# Fitting a minibinder to a helical patch on an IclR family regulator

The site on this IclR family transcriptional regulator from Hyphomicrobiales poses a problem of mixed chemistry. Positively charged arginines, histidines and small polar groups sit beside valine, methionine and tryptophan, mostly on helices. A binder has to cover the greasy parts while giving the polar ones something in exchange for the water they lose.

Target sequence: MDTVTRLVSIFDVLEAAEGPIKIDEIAAALECSVPTAYRYLRALTSAGLAAQTVDGGYGLGPRIIQLDRAMRRSDPFLIRSGEVMAELLPKVDGNLMVCAYYAGSVICIDQAWPDRTIMTSYDRGRAMPLLKGAAGKAILAYQPHHRLRSLMVNQADEIRSARLGRNWSEFQANLKAIRKAGYSLSIGEIDPQNGGIAAPIFDENGKVRGCLVLVNAADHFRKPGLSELADTIIDGARRISLSRQ

Starting binder, 68 residues: MKIKATSPLWKDDNGKEEIMAKTEDGEELLLQKKDEKTAKLARFSKDGEDIEIYDNVKFNEDETVEID

Folding the sequences together gives this model.
Amino acid sequence: MDTVTRLVSIFDVLEAAEGPIKIDEIAAALECSVPTAYRYLRALTSAGLAAQTVDGGYGLGPRIIQLDRAMRRSDPFLIRSGEVMAELLPKVDGNLMVCAYYAGSVICIDQAWPDRTIMTSYDRGRAMPLLKGAAGKAILAYQPHHRLRSLMVNQADEIRSARLGRNWSEFQANLKAIRKAGYSLSIGEIDPQNGGIAAPIFDENGKVRGCLVLVNAADHFRKPGLSELADTIIDGARRISLSRQ
Amino acid sequence: MKIKATSPLWKDDNGKEEIMAKTEDGEELLLQKKDEKTAKLARFSKDGEDIEIYDNVKFNEDETVEID
């Protein structure tokens, strides 16, 4: 692992910690010497990306908040997502989130969550499964051929457990069905008490960028009117999309 | 055997480098790099349903692979 890669890996360590973490624990996690870890942390603290507590531990620094503010004010994806969710919230019964797909991960990047009695394993910043749940499957359906082949080789058991197919033909057919429908439905797959509808969001090149998700209690999605709800979420996802055709 | 790449080189979720290729007969292959000269190879039947795994395949610069 080179110096640049190890330096950025500190954020993984700081993110995973349940509070300030000491230099020797950081060095152990990075598999490097304490002097090396200290040199990296000095660079990060000088930039405000890490901060040392009075007890000598390290955590994320206040520049993270500044960078988040800058992103939310300037990133068209985040801005458009917020606007569309605000418009949809009075029209749907449930909670909304937008997920981004980057570096192989599905991440909730924003949410409009008026009903706090709905508990979820996915809050802002948490990585979500690609093979389970509405959000992941909506994005999975648009993965390139070589990615789907790799998944079939490396994660066939997970694909079968997620009811995405026992073989390649069924896997392709299930994903094609999601693409044809324009949304993915999941009931009780992640959190047994919840369900969700997700529709994909595309960038200007037509590549999947994320999804818009409606989350509610599982029974909400067993009632009549599902197709109208799905159409609302599909339309919302289309309005967020940067796709120009 | 002789192969032709059909995808870019890319990294999976675990950071493993992979590439798709085809044989002259049109069978798809997935290669996951293990070191400079060896890979794990998945060979898909022509209907794509059967997958045969070869754990230590040598690949050469002349676009050939050697399967034991």

The binder meets this site with β-strands and loops. Its W10 and M20 lie against target H146, while its L30, A42, F44 and I51 gather around target V153. Binder D13 and E28 form salt bridges with target R147 and R149 respectively, and binder E18 and E49 supply hydrogen bonds.

Each design below makes one substitution in the running best and is compared with it. All structures and effects on binding described here are computed, not measured.

## Design 1: E18->Q

With E18->Q, in the binder's second strand, the design ranks lower. The glutamate hydrogen-bonds to target S150 and N154, whereas glutamine keeps only the bond to S150. The two side chains are nearly the same size, so the likely difference is chemical: a charged carboxylate, accepting hydrogen bonds at both oxygens, seems to suit this spot better than a neutral amide. The starting binder remains the running best.

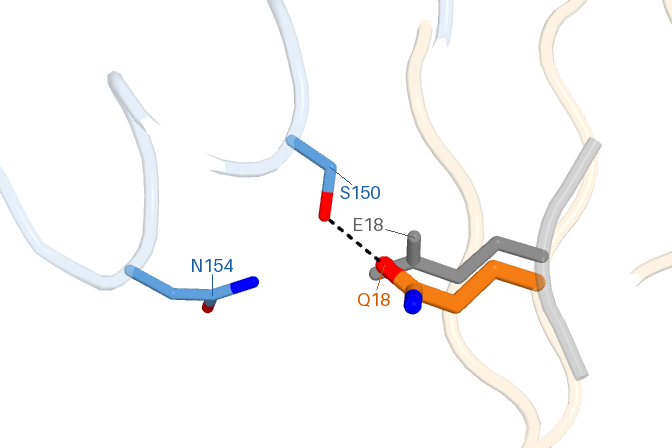
E18->Q beside target S150 and N154, with the old side chain in gray, the new one in orange and the target's residues in blue. Dashes in these pictures mark polar contacts in a single prediction; the text goes by what most predictions agree on, which may be fewer bonds.

## Design 2: F44->E

F44->E, in the fourth strand, makes the binder far less likely to bind, by the model. The phenylalanine rests against target R149 and V153, and with glutamate the model cannot place the binder reliably. A carboxylate might look like a good partner for arginine, but it probably cannot replace a broad nonpolar ring next to a valine. F44 stays.

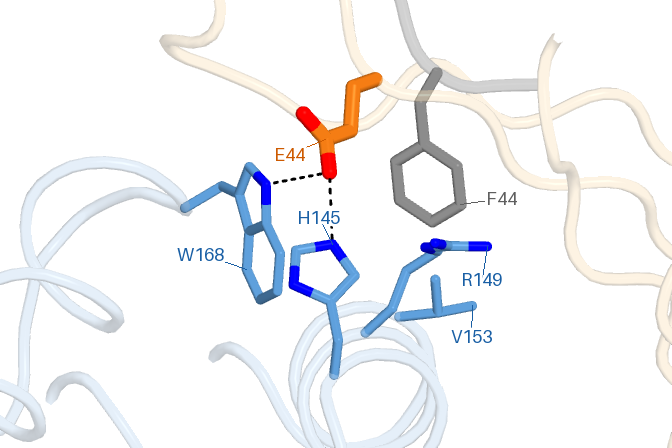
F44->E, shown with target H145, R149, V153 and W168.

## Design 3: M20->L

The second-strand substitution M20->L leaves the ranking about where it was. Leucine touches target H146 and R149 just as methionine does, suggesting that either medium-sized nonpolar side chain can fill the space. Other contacts shuffle with no net effect: binder Q32 gains a hydrogen bond to target N154, for example, while binder E18 loses its own. M20 is kept.

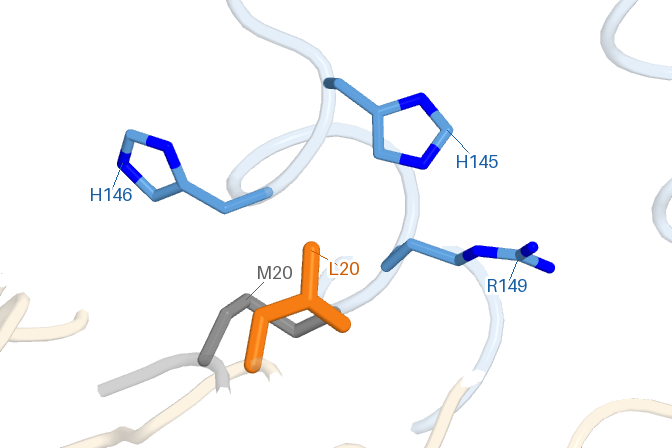
M20->L, shown with target H145, H146 and R149.

## Design 4: K40->R

After K40->R in the fourth strand, the design is expected to bind about as well as the running best. The lysine has no consistent contact with the target, and arginine only grazes target V153 and N154. Trading one long, positive side chain for another at the rim appears to matter little, and the substitution is not carried forward.

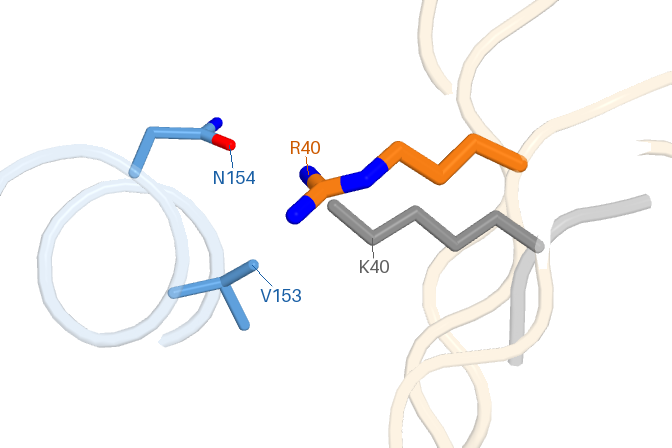
K40->R near target V153 and N154.

## Design 5: E49->I

E49->I, in the loop between the fourth and fifth strands, is expected to give a much weaker binder. The glutamate lies against target N167 and hydrogen-bonds to the backbone of W168 and S169, as well as to the S169 side chain. Isoleucine can make none of those bonds and sits against target V153 instead.

Binder I51 also loses its contact with V153, and binder G48 its backbone hydrogen bond to target R149. The new nonpolar contact seems to come at the price of unsettling its neighbours. The running best is unchanged.

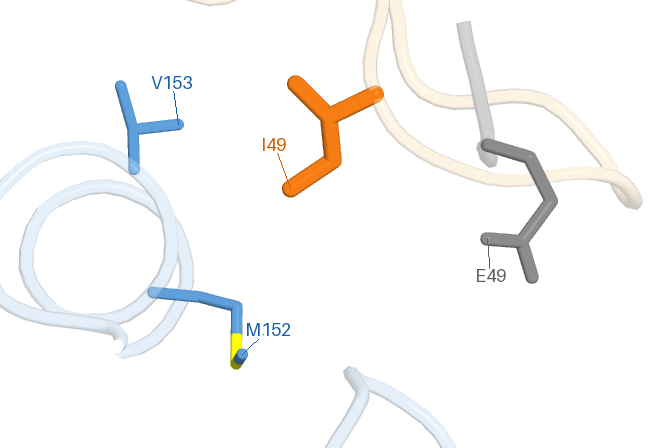
E49->I with target M152 and V153, the old binder superimposed on the new pose.

## Design 6: A42->M

The design carrying A42->M, in the fourth strand, ranks far lower. Alanine's methyl group sits directly against target V153, and with methionine no dependable arrangement of the complex emerges. Both residues are nonpolar, so size is the probable culprit: a long side chain may prop the sheet away from the helix. A42 stays.

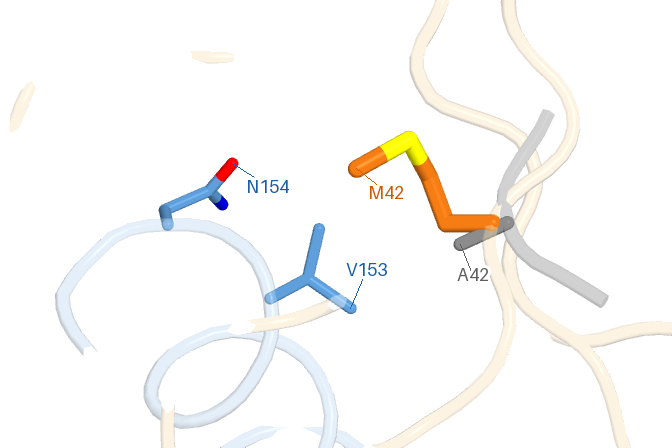
A42->M with target V153 and N154, the variant superimposed on the earlier design's pose.

## Design 7: E49->K

E49->K reverses the charge at this loop position and makes the design more likely to bind, by the model. Lysine gives up the glutamate's hydrogen bonds to target W168 and S169 and merely brushes N167. Elsewhere, binder F44 reaches target M152 and binder Q32 bonds to target N154, while binder S7 and W10 lose touch with target H146 and R147 respectively.

These contacts do not readily explain the gain, since the same additions accompany M20->L without benefit. Perhaps a flexible, charged side chain that stays mostly in solvent lets the loop settle more comfortably. This design becomes the running best.

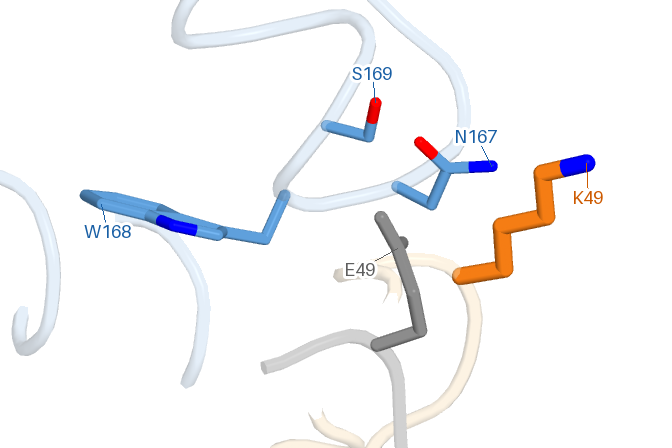
E49->K beside target N167, W168 and S169.

## Design 8: K49->Y

Putting an aromatic ring at the same position, K49->Y, drops the design far down the ranking. Where lysine skims target N167, tyrosine leans on target V153 and hydrogen-bonds to its backbone. The F44 and Q32 contacts that arrived with lysine disappear, and some of the starting contacts return.

Isoleucine and tyrosine both move onto V153 and both fare badly, which suggests that drawing this loop position toward the valine disturbs the overall fit. K49 is kept.

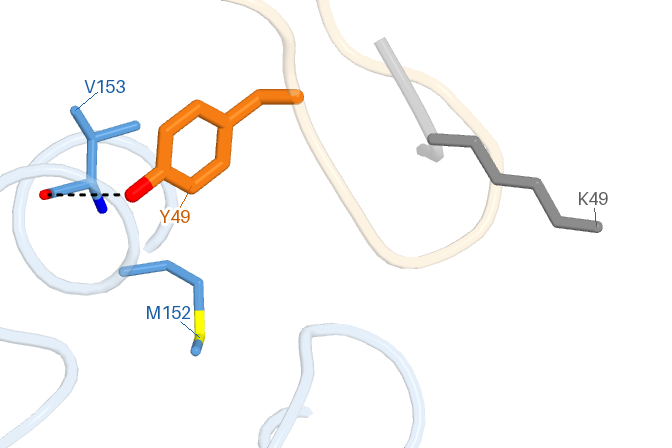
K49->Y with target M152 and V153, the old binder superimposed on the new pose.

## Design 9: E28->D

Shortening a third-strand acid with E28->D makes no real difference to the predicted binding. In the running best, the glutamate lies along target R149. Aspartate keeps that contact and adds a salt bridge to the same arginine, but an ion pair near solvent may gain little over leaving both charges hydrated. E28 stays.

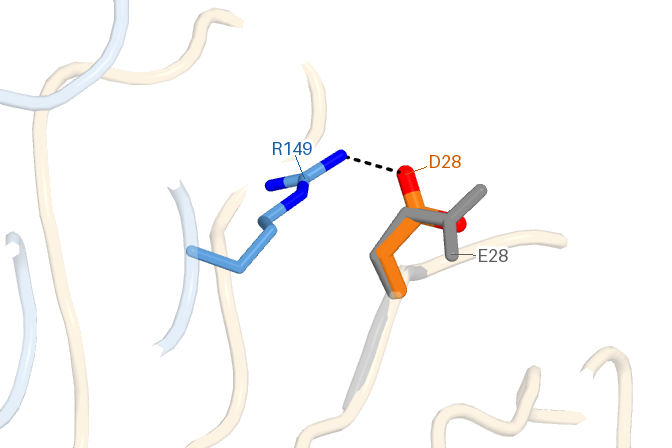
E28->D next to target R149.

## Design 10: D47->E

D47->E, in the same loop as K49, is expected to yield a weaker binder. Both acids make only glancing contact with target S169, so the contacts do not account for the decline. One possibility is that the shorter aspartate better supports the loop's shape, as it often does in turns. The substitution is dropped.

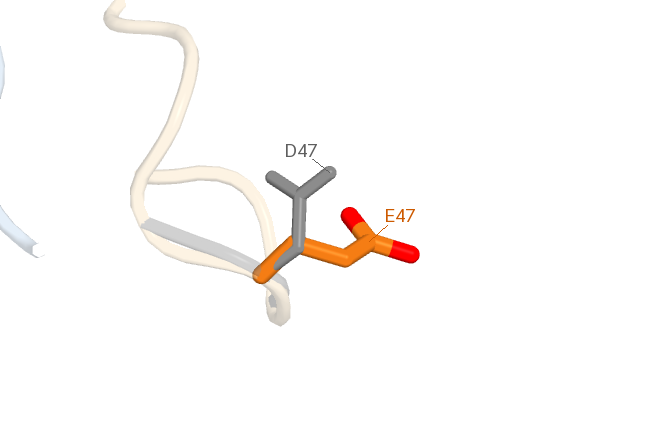
D47->E, with no target residue close enough to be drawn.

## Design 11: I53->M

The ranking holds roughly level with I53->M, in the fifth strand. Isoleucine only just reaches target V153, and the longer methionine makes fuller contact. Binder E28 also picks up a hydrogen bond to target H145, while binder F44 loses contact with target W168. The gains and the loss may offset one another, and I53 is retained.

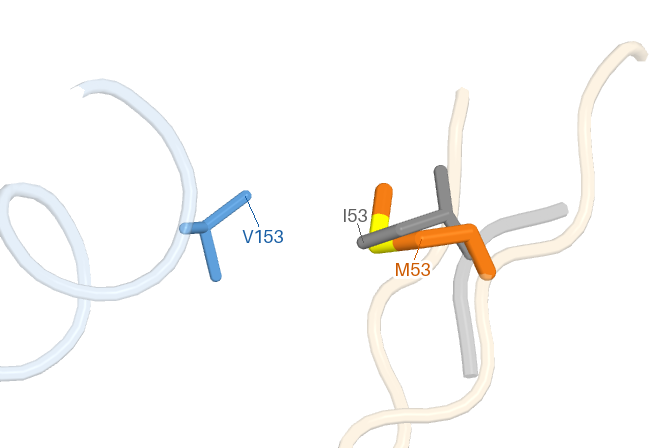
I53->M next to target V153.

## Design 12: W10->F

W10->F, in the first strand, is expected to produce a stronger binder. In the running best, tryptophan touches only target H146, whereas phenylalanine lies against both H146 and S150. The smaller ring plausibly sits more snugly along the helix.

Binder D13 also gains a hydrogen bond to target Q155, though how much that contributes is unclear. The design, now carrying F10 and K49, becomes the running best.

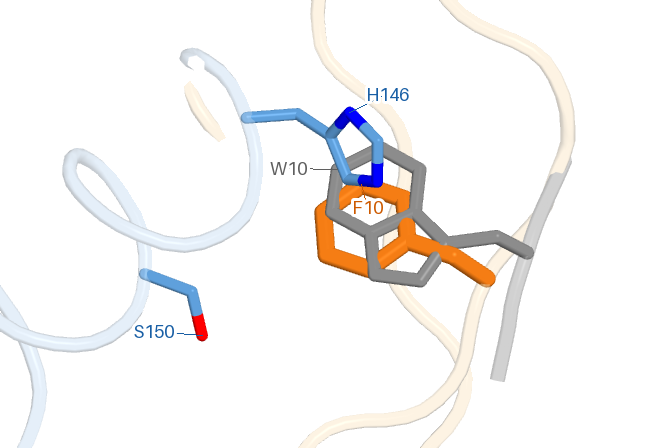
W10->F beside target H146 and S150.

## Design 13: E18->H

By the model, E18->H leaves the binder much less likely to bind. Histidine keeps the glutamate's hydrogen bond to target N154 but loses the one to S150, the reverse of what glutamine does. Binder D13 lets go of target Q155, and new contacts from binder E28 to target H145 and R149 do not compensate.

Neither replacement at position 18 preserves the negative charge or spans both partners, which supports the inference that a carboxylate is preferred here. E18 stays.

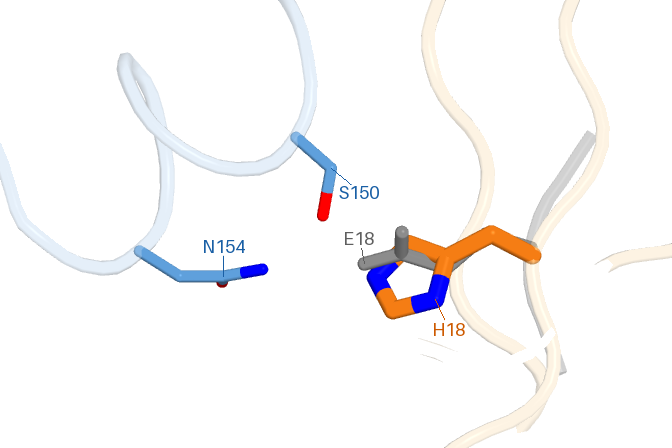
E18->H beside target S150 and N154.

## Design 14: K49->E

K49->E restores the original loop residue, now alongside F10, and the design ranks far lower. In place of lysine's light touch on target N167, glutamate makes firmer contact and recovers its hydrogen bonds to target W168 and S169. Binder E28 regains its salt bridge to target R149, but the bonds from binder E18 to target N154 and from binder D13 to target Q155 are lost.

Lysine thus outranks glutamate with either ring at position 10. Glutamate's local bonds may hold the loop in a way that compromises the fit elsewhere. K49 is kept.

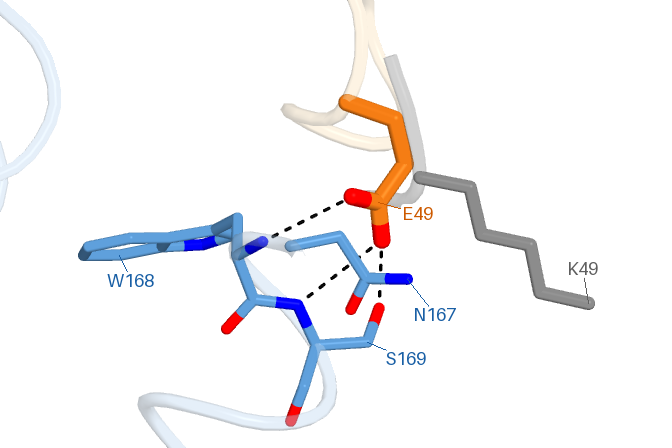
K49->E beside target N167, W168 and S169.

## Design 15: D12->N

Removing a first-strand charge with D12->N leaves the design about as likely to bind, by the model. Aspartate and asparagine both sit at the fringe of target S150 and N154. Binder D13 loses its bond to target Q155, while binder E28 gains contacts with target H145 and a salt bridge to R149. The charge at position 12 appears dispensable, but with no gain the substitution is not adopted.

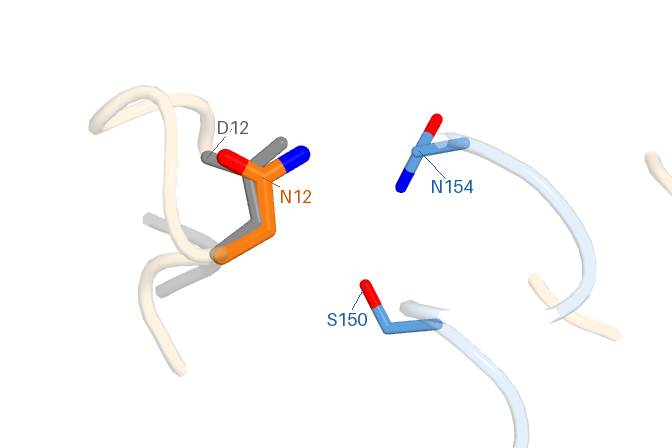
D12->N near target S150 and N154.

## What this target wants from a binder

The best design overall is design 12, which combines E49->K and W10->F. It ranks far higher than the starting binder, and its interface is predicted with confidence.

Final sequence: MKIKATSPLFKDDNGKEEIMAKTEDGEELLLQKKDEKTAKLARFSKDGKDIEIYDNVKFNEDETVEID

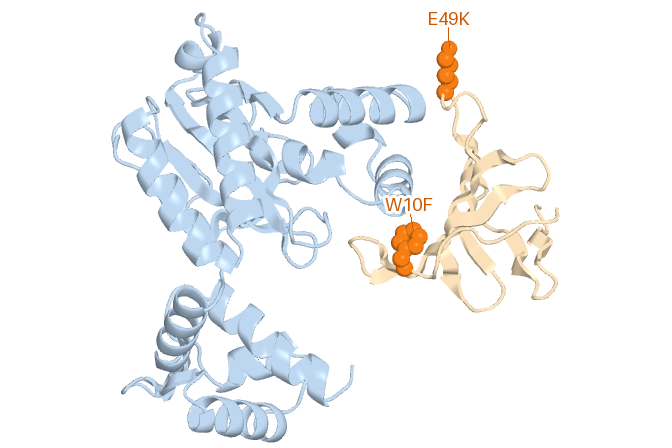
The whole final complex, with the target in pale blue, the binder in pale orange and the side chains that differ from the start as orange spheres.

The predictions favor a close nonpolar fit around target V153, built from binder L30, a small A42 and an aromatic F44 that also reaches target R149, M152 and W168. Against target H146, they prefer phenylalanine to tryptophan at binder position 10 and accept methionine or leucine at position 20.

On the polar side, they favor glutamate at binder position 18, spanning target S150 and N154, and tolerate either acid at position 28 beside target R149. Binder D13 pairs with target R147, and binder G48 makes backbone hydrogen bonds with target W168 and S169, though neither is tested by substitution. In the G48 loop, the preferred residues are aspartate at 47 and a lightly engaged lysine at 49.

The changes to avoid, by the model, are bulk at binder position 42, an acid at 44, glutamine or histidine at 18, glutamate at 47, and isoleucine, tyrosine or glutamate at 49. Extra contacts alone are a poor guide here, since several designs gain a hydrogen bond or salt bridge and rank no higher.